Replacements in a minibinder against a pyridoxamine 5'-phosphate oxidase putative domain-containing protein

The binder covered a surface of this protein made mostly of β-strands, where small and hydrophobic side chains lay among polar ones, bordered by loops carrying arginines and aspartates. All structures and outcomes here were computed, and no affinity was measured.

Target sequence: MDRDDRVETLSEAECLRLLGTVPLGRVVYTEHALPAVLPVAFRVAADGRLILALRAGTRVARALDGTVAAFQVDDFDRAGRCGWSVLVHGRAEVVRDAGERAALRSGGLRPWIPDPGPEYVAITPELVSGRRILPDAGEPAPEPALPGRRRA

Starting binder, with four strands and 63 residues: RILDTQEFELEDKDGSSAKVKASLVEEDGSIYWVLDALNIRKLKDGSIEKFFSTVVIELIKSN

The predicted pose of the binder on its target:
């Protein structure tokens, strides 16, 4: 494992937890033999699949169905130049079960652009990896609460 | 400078694929992913077309 002093490897458990803390990620897939990237709203299902919400009639859902794709999620603080990045790699399938689709819609998972009949795509994680990016060595440490440090 | 690298393969239904090397790069206070792909396209006549492409992904701040 190549290391930079600022980069830490995240466990799978931490990656899955972090995926639950933000609503938006990017699906990376191939279309016409080129990688394509699309930001999408998503949620981690109770069974561990990532469920992407896409607008109705989008060709992206059809392009993803039955492929191996990647999904990338991050939360990065530009001021501190720190945060985390999680990459999920696995098979993508359109969610076809009417009951599951209804539960997703009523549960509030919606595309970025509002749509009354969204398409849902599930990615089954086969590889999960993540990195934490630490602040630069020159960044101030969080201030501890010490007895000798009083507020003026 | 390069903070991390990862490799993965994308697969399409027709057997076309892309072998991707993803580099997490820090430059001038910015951090982004650079995806360098070797694309393998299967044509209808059975031949194979290979070519390279690059995609840049800026990190999304959620706050």

Each design was made from, and compared with, the best one so far, called the parent.

E11I in the binder was predicted to strengthen binding to the target. In strand 1, both glutamate and isoleucine paired backbone to backbone with the target's V68 and rested against it. The contacts did not change, but a hydrophobic, strand-favoring side chain plausibly suited the valine better than a charged one. This design became the parent.

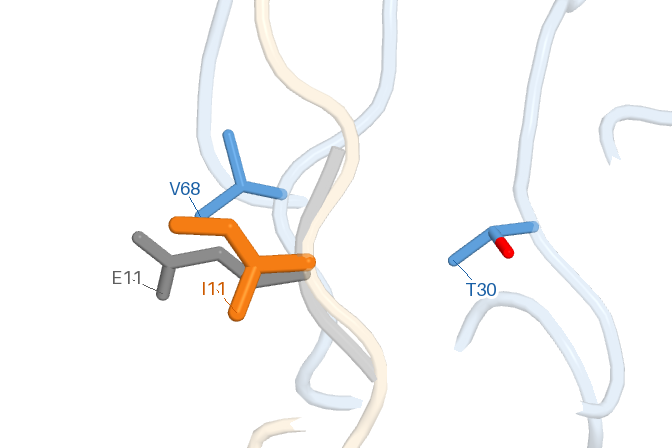
E11I beside target T30 and V68, with the old side chain gray, the new one orange and target residues blue. Dashes in these pictures mark polar contacts in a single prediction; a bond that most other predictions lack is treated as absent in the text.

For variant W33L+I60R, predicted affinity was much higher than the parent's. In strand 3, the tryptophan had only grazed the target's Q72 and S85, whereas leucine settled against Q72. In the C-terminal loop, isoleucine had lain on target L24 and R26, while arginine merely brushed D74, F76 and R78. Binder L24 and L35 gained packing on target S85 and V28, respectively, though binder Q6, N39 and E58 lost contacts. Removing the bulky ring may have let the sheet sit closer, but neither replacement was tested alone. Both were carried forward.

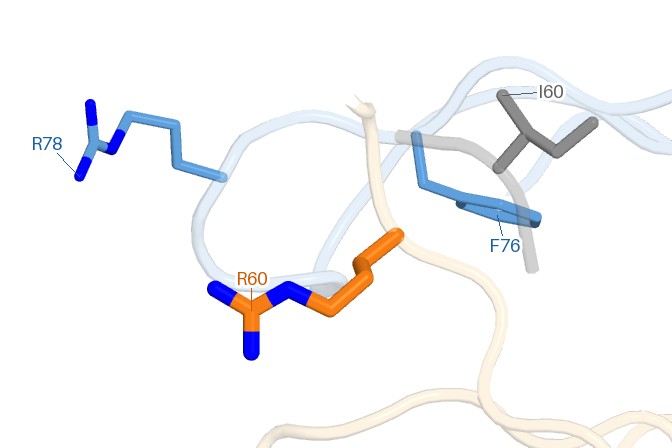
I60R near target F76 and R78, with the old binder laid onto the new pose.

With the parent as baseline, D14T+A18T sharply lowered predicted affinity. The binder's loop residue D14 had hydrogen-bonded to target H32, and threonine found no steady partner. The neighboring K13 also lost its hold on target D65 and G66. In strand 2, T18 formed a hydrogen bond to target T30, which alanine had hardly reached. A loosened loop may have outweighed that gain, and the pair was dropped.

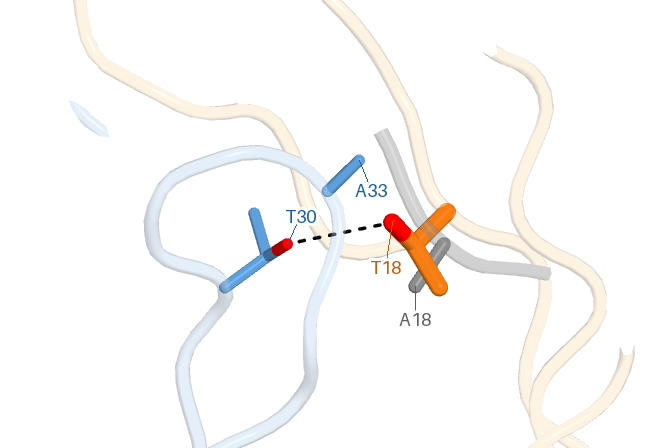
A18T with target T30 and A33.

K61D in the binder was predicted to leave binding about as it was. This C-terminal loop lysine had skimmed target D75 and F76, and aspartate skimmed only F76. The position seemed too peripheral for a charge reversal to matter, and the parent stayed.

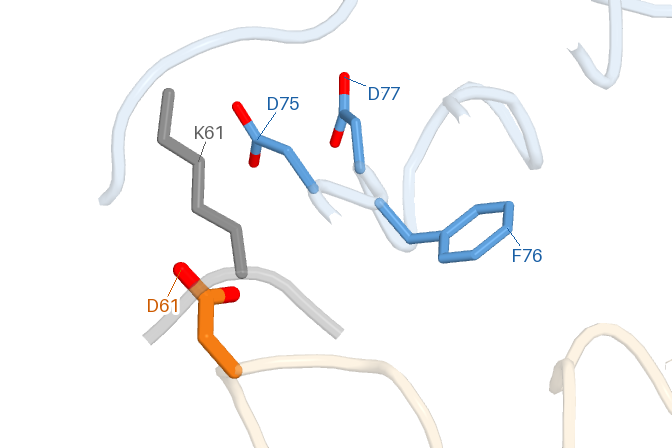
K61D near target D75, F76 and D77.

Variant L24V+R60K had a far lower predicted affinity than the parent. Leucine in strand 2 had rested on target S85, but the shorter valine made only glancing contact with S85 and F76. K60 lay against target F76 more fully than arginine had. Lost reach at position 24 was a plausible cause, though the lysine could also have contributed. Neither was kept.

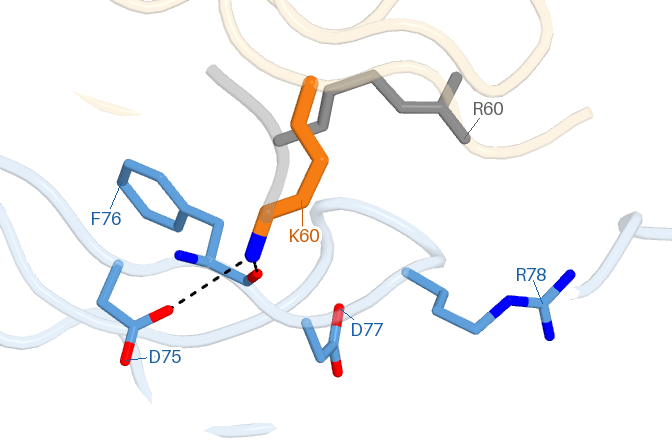
R60K beside target D75, F76, D77 and R78.

Relative to the parent, K13S+D14K lowered predicted affinity. K13 had reached from the binder's loop to hydrogen-bond with the backbone of target R62 and D65 and lie against G66. The short serine only brushed D65, G66 and T67. K14 lost the aspartate's bond to target H32, and binder L35 came off target V28. Both loop positions had given up polar contacts, so either could have mattered, and the design was set aside.

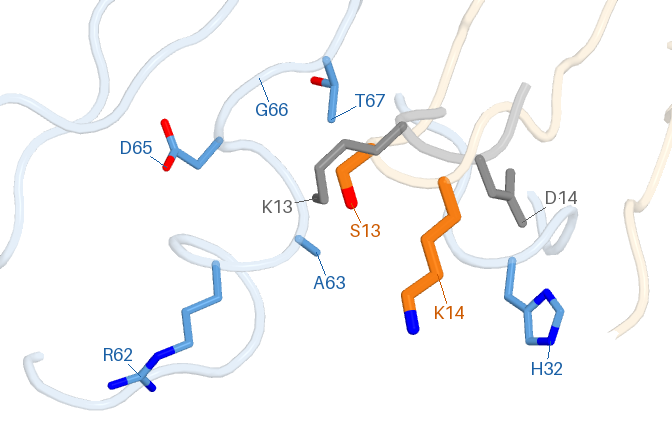
K13S+D14K with target H32, R62, A63, D65, G66 and T67.

E26D+V55I in the binder was predicted to strengthen binding. In strand 2 of the parent, glutamate had formed a salt bridge with target R6, and the shorter aspartate bridged both R6 and R81. In strand 4, valine had scarcely reached target V37, while isoleucine's extra carbon brought it against P35 and V37. Better charge pairing, fuller hydrophobic packing or both could have explained the gain. This design became the parent.

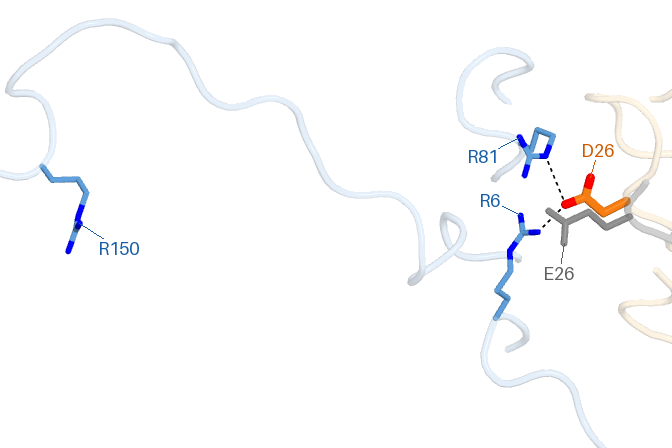
E26D with target R6, R81 and R150.

For variant L33V+L35Q, predicted affinity fell far below the parent's. These strand 3 leucines had rested on target Q72 and V28, respectively. The variant could not be placed on the target with confidence, so its contacts were unknown. Shortening one leucine and making the other polar may have undermined the hydrophobic middle of the interface. Both leucines stayed.

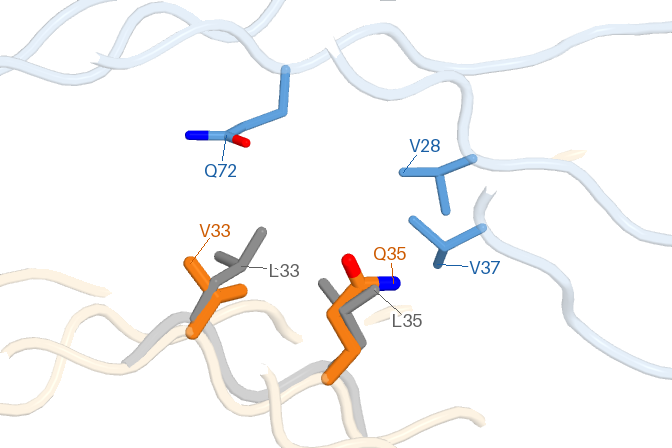
L33V+L35Q near target V28, V37 and Q72, with the variant laid onto the parent's pose.

Against the parent, I11L kept predicted affinity near baseline. Leucine preserved the backbone pairing and packing with target V68, although binder D12 slipped off target T30. This suggested that hydrophobic character mattered more here than the branching of the side chain. Isoleucine was retained.

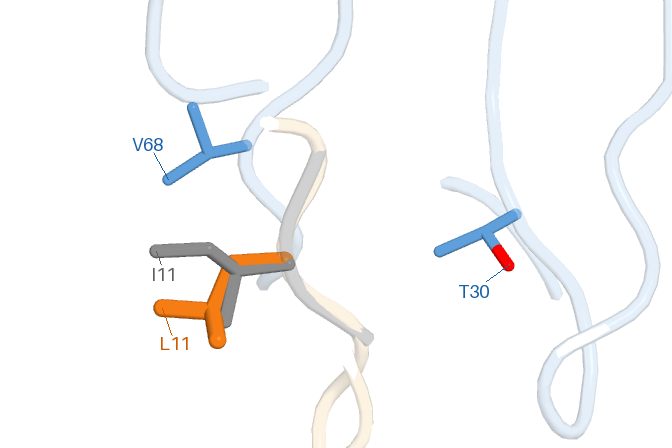
I11L beside target T30 and V68.

D12Q+F51I in the binder was predicted to weaken binding greatly. At the end of strand 1, glutamine still lay on target T30 but lost the aspartate's hydrogen bond to the H32 backbone. In strand 4, phenylalanine had covered target A33, whereas isoleucine just grazed L34. Binder A37 and S53 gained packing on target P35, but binder Q6, L10 and K13 each lost a contact. Both replacements appeared to loosen the grip on the target's H32–A33 loop, and neither was kept.

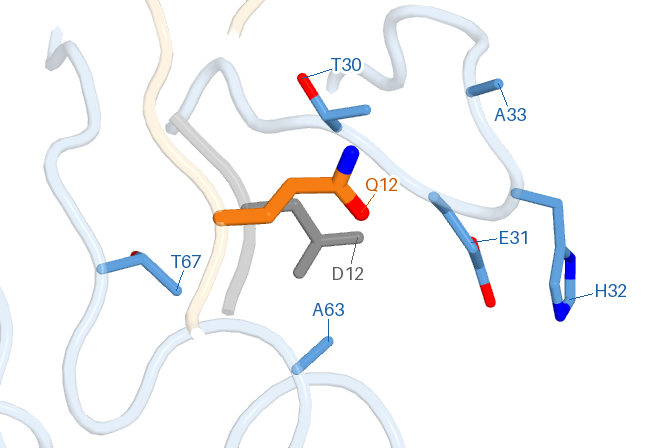
D12Q with target T30, E31, H32, A33, A63 and T67.

Variant S16E+R41Y had a much lower predicted affinity than the parent. Binder S16 in strand 2 and R41 in strand 3 had both sat against target A33. No reliable pose emerged, so crowding of that loop by the larger glutamate or the rigid tyrosine ring remained a guess. The parent stood.

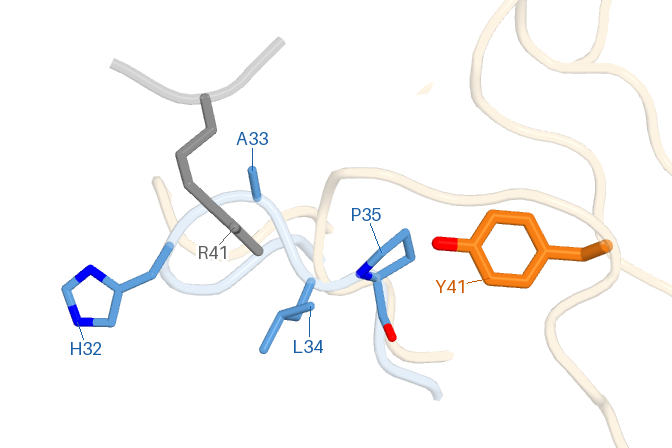
R41Y near target H32, A33, L34 and P35, with the variant laid onto the parent's pose.

With the parent as baseline, Q6R+L33A lowered predicted affinity steeply. In strand 1, glutamine had lain on target L87 and R131 and hydrogen-bonded to S129. Arginine bonded to S85 and S129 but put its positive charge close to R131. Alanine at binder position 33 lost the leucine's contact with target Q72, the pose shifted, and binder L24 left target S85. Repulsion and lost packing were both plausible causes, and the pair was discarded.

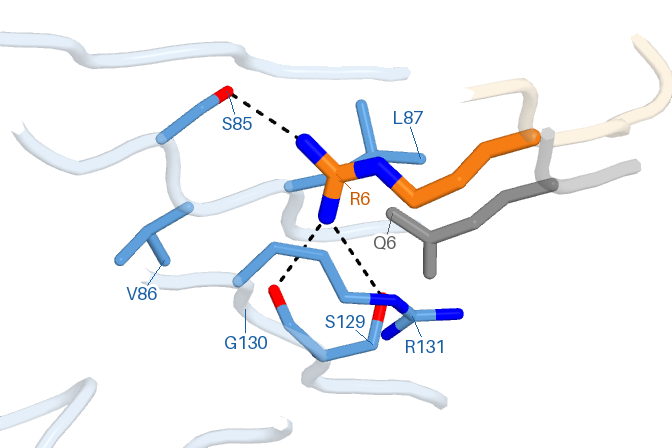
Q6R with target S85, V86, L87, S129, G130 and R131.

D4G in the binder was predicted to weaken binding. The strand 1 aspartate had lain against target R131 and formed a salt bridge with it, while glycine hardly touched it. Binder T5 gained a backbone hydrogen bond to R131, but Q6 lost its packing there and K13 left target G66. The missing charge pair probably mattered, perhaps along with glycine's flexibility in a strand. The aspartate stayed.

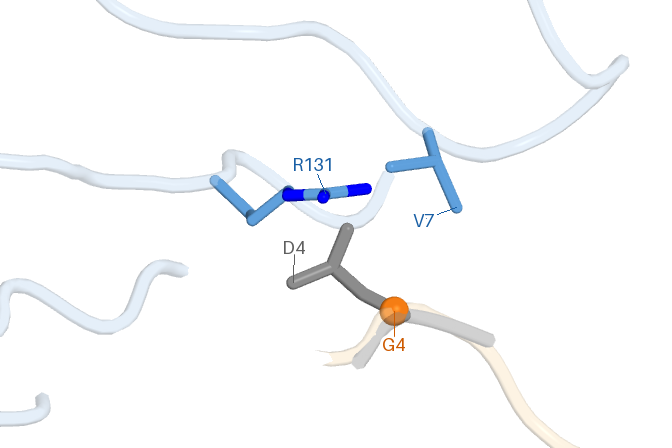
D4G near target V7 and R131.

For variant D4L+R41E, predicted affinity was far lower than the parent's. Leucine lay against target R131 and I133 but could not form the salt bridge, and binder Q6 and L24 lost packing on target R131 and S85, respectively. E41 still touched target A33, as arginine had. The result fitted a preference for an acid at position 4, although the charge reversal at 41 could have added to the loss. Neither was carried forward.

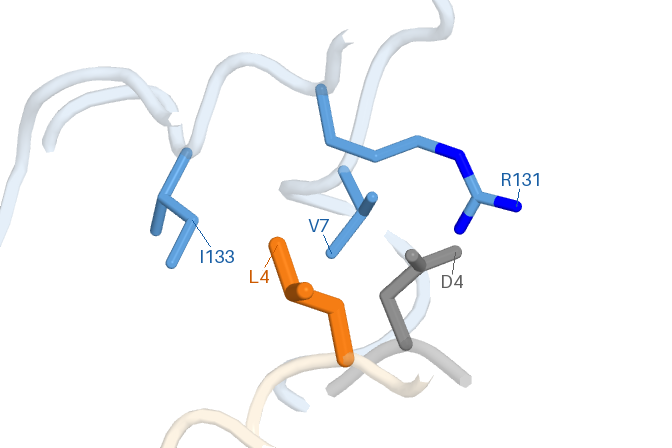
D4L with target V7, R131 and I133.

Compared with the parent, L3I lowered predicted affinity. Near the start of strand 1, leucine had spanned target V7 and I133. Isoleucine kept only V7, and binder Q6 came off target R131. Branching nearer the backbone apparently cost reach across this hydrophobic patch, so leucine was retained.

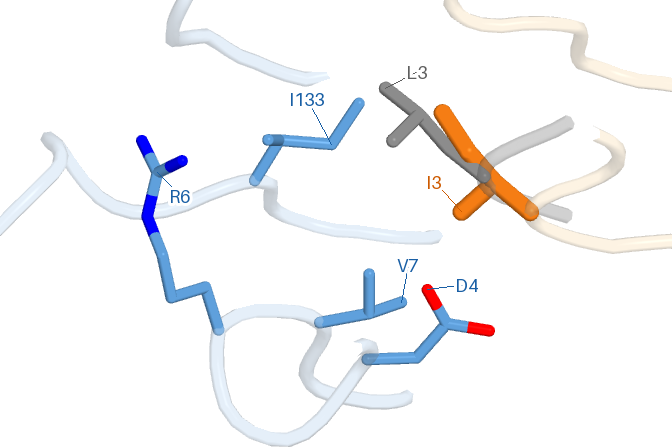
L3I with target D4, R6, V7 and I133.

I55L+L59T in the binder was predicted to leave binding much as it was. L55 kept target P35 but lost V37, while T59 in the C-terminal loop lay on target D74 and F76, as leucine had. Binder E58 and R60 gained backbone hydrogen bonds to target R26 and D74, respectively, and binder D12 came off target T30. Gains and losses may have balanced, and the parent was kept.

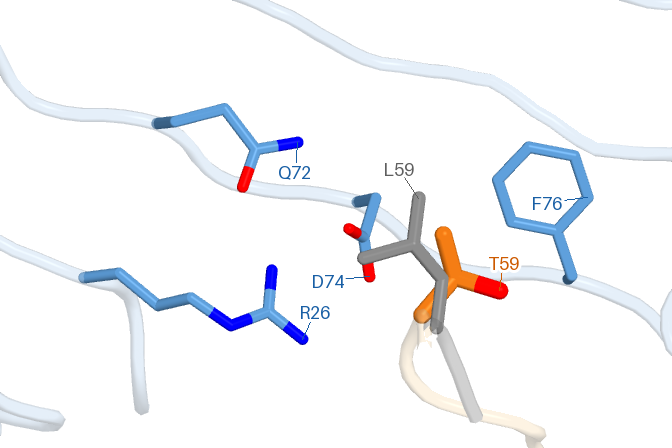
L59T with target R26, Q72, D74 and F76.

The best design overall carried E11I+E26D+W33L+V55I+I60R. It had a confidently modelled interface and was predicted to bind far better than the starting binder.

Final sequence: RILDTQEFELIDKDGSSAKVKASLVDEDGSIYLVLDALNIRKLKDGSIEKFFSTIVIELRKSN

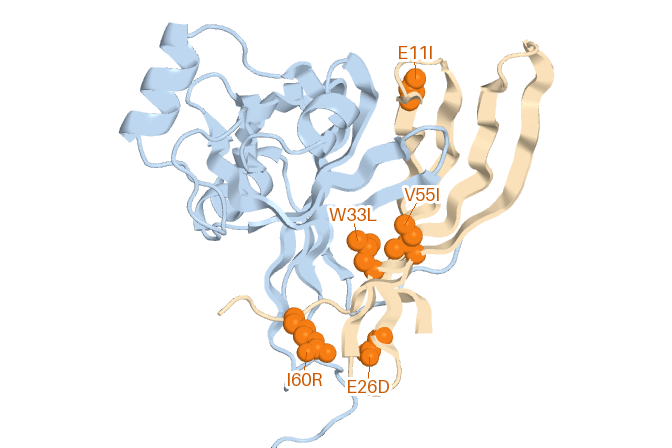
The whole final complex, with the target pale blue, the binder pale orange and the side chains that differ from the start as orange spheres.

The predictions favored a binder whose first strand ran along the target, with leucine at 3 spanning target V7 and I133, aspartate at 4 paired with R131, and isoleucine or leucine at 11 against V68. Binder F8 on target A70, L87 and H89, L10 on V28 through T30, and I57 on R26 and V37 also carried the modelled interface but were never varied.

The other preferences came from paired replacements and were less certain. They favored leucines at binder positions 24, 33 and 35 against target S85, Q72 and V28, aspartate at 26 between target R6 and R81, neutral glutamine at 6 beside R131, and isoleucine or leucine at 55 on P35. Around the target's H32–A33 loop they favored keeping binder D12, D14, S16, R41 and F51, with K13 reaching the backbone of target R62 and D65. Binder positions 59 and 61 appeared tolerant, and the arginine kept at 60 had no clear contact to explain it. The predictions disfavored shortening the central leucines or making them polar, removing the acid or adding a positive charge beside target R131, and giving up the hydrogen bonds made by binder positions 12 through 14.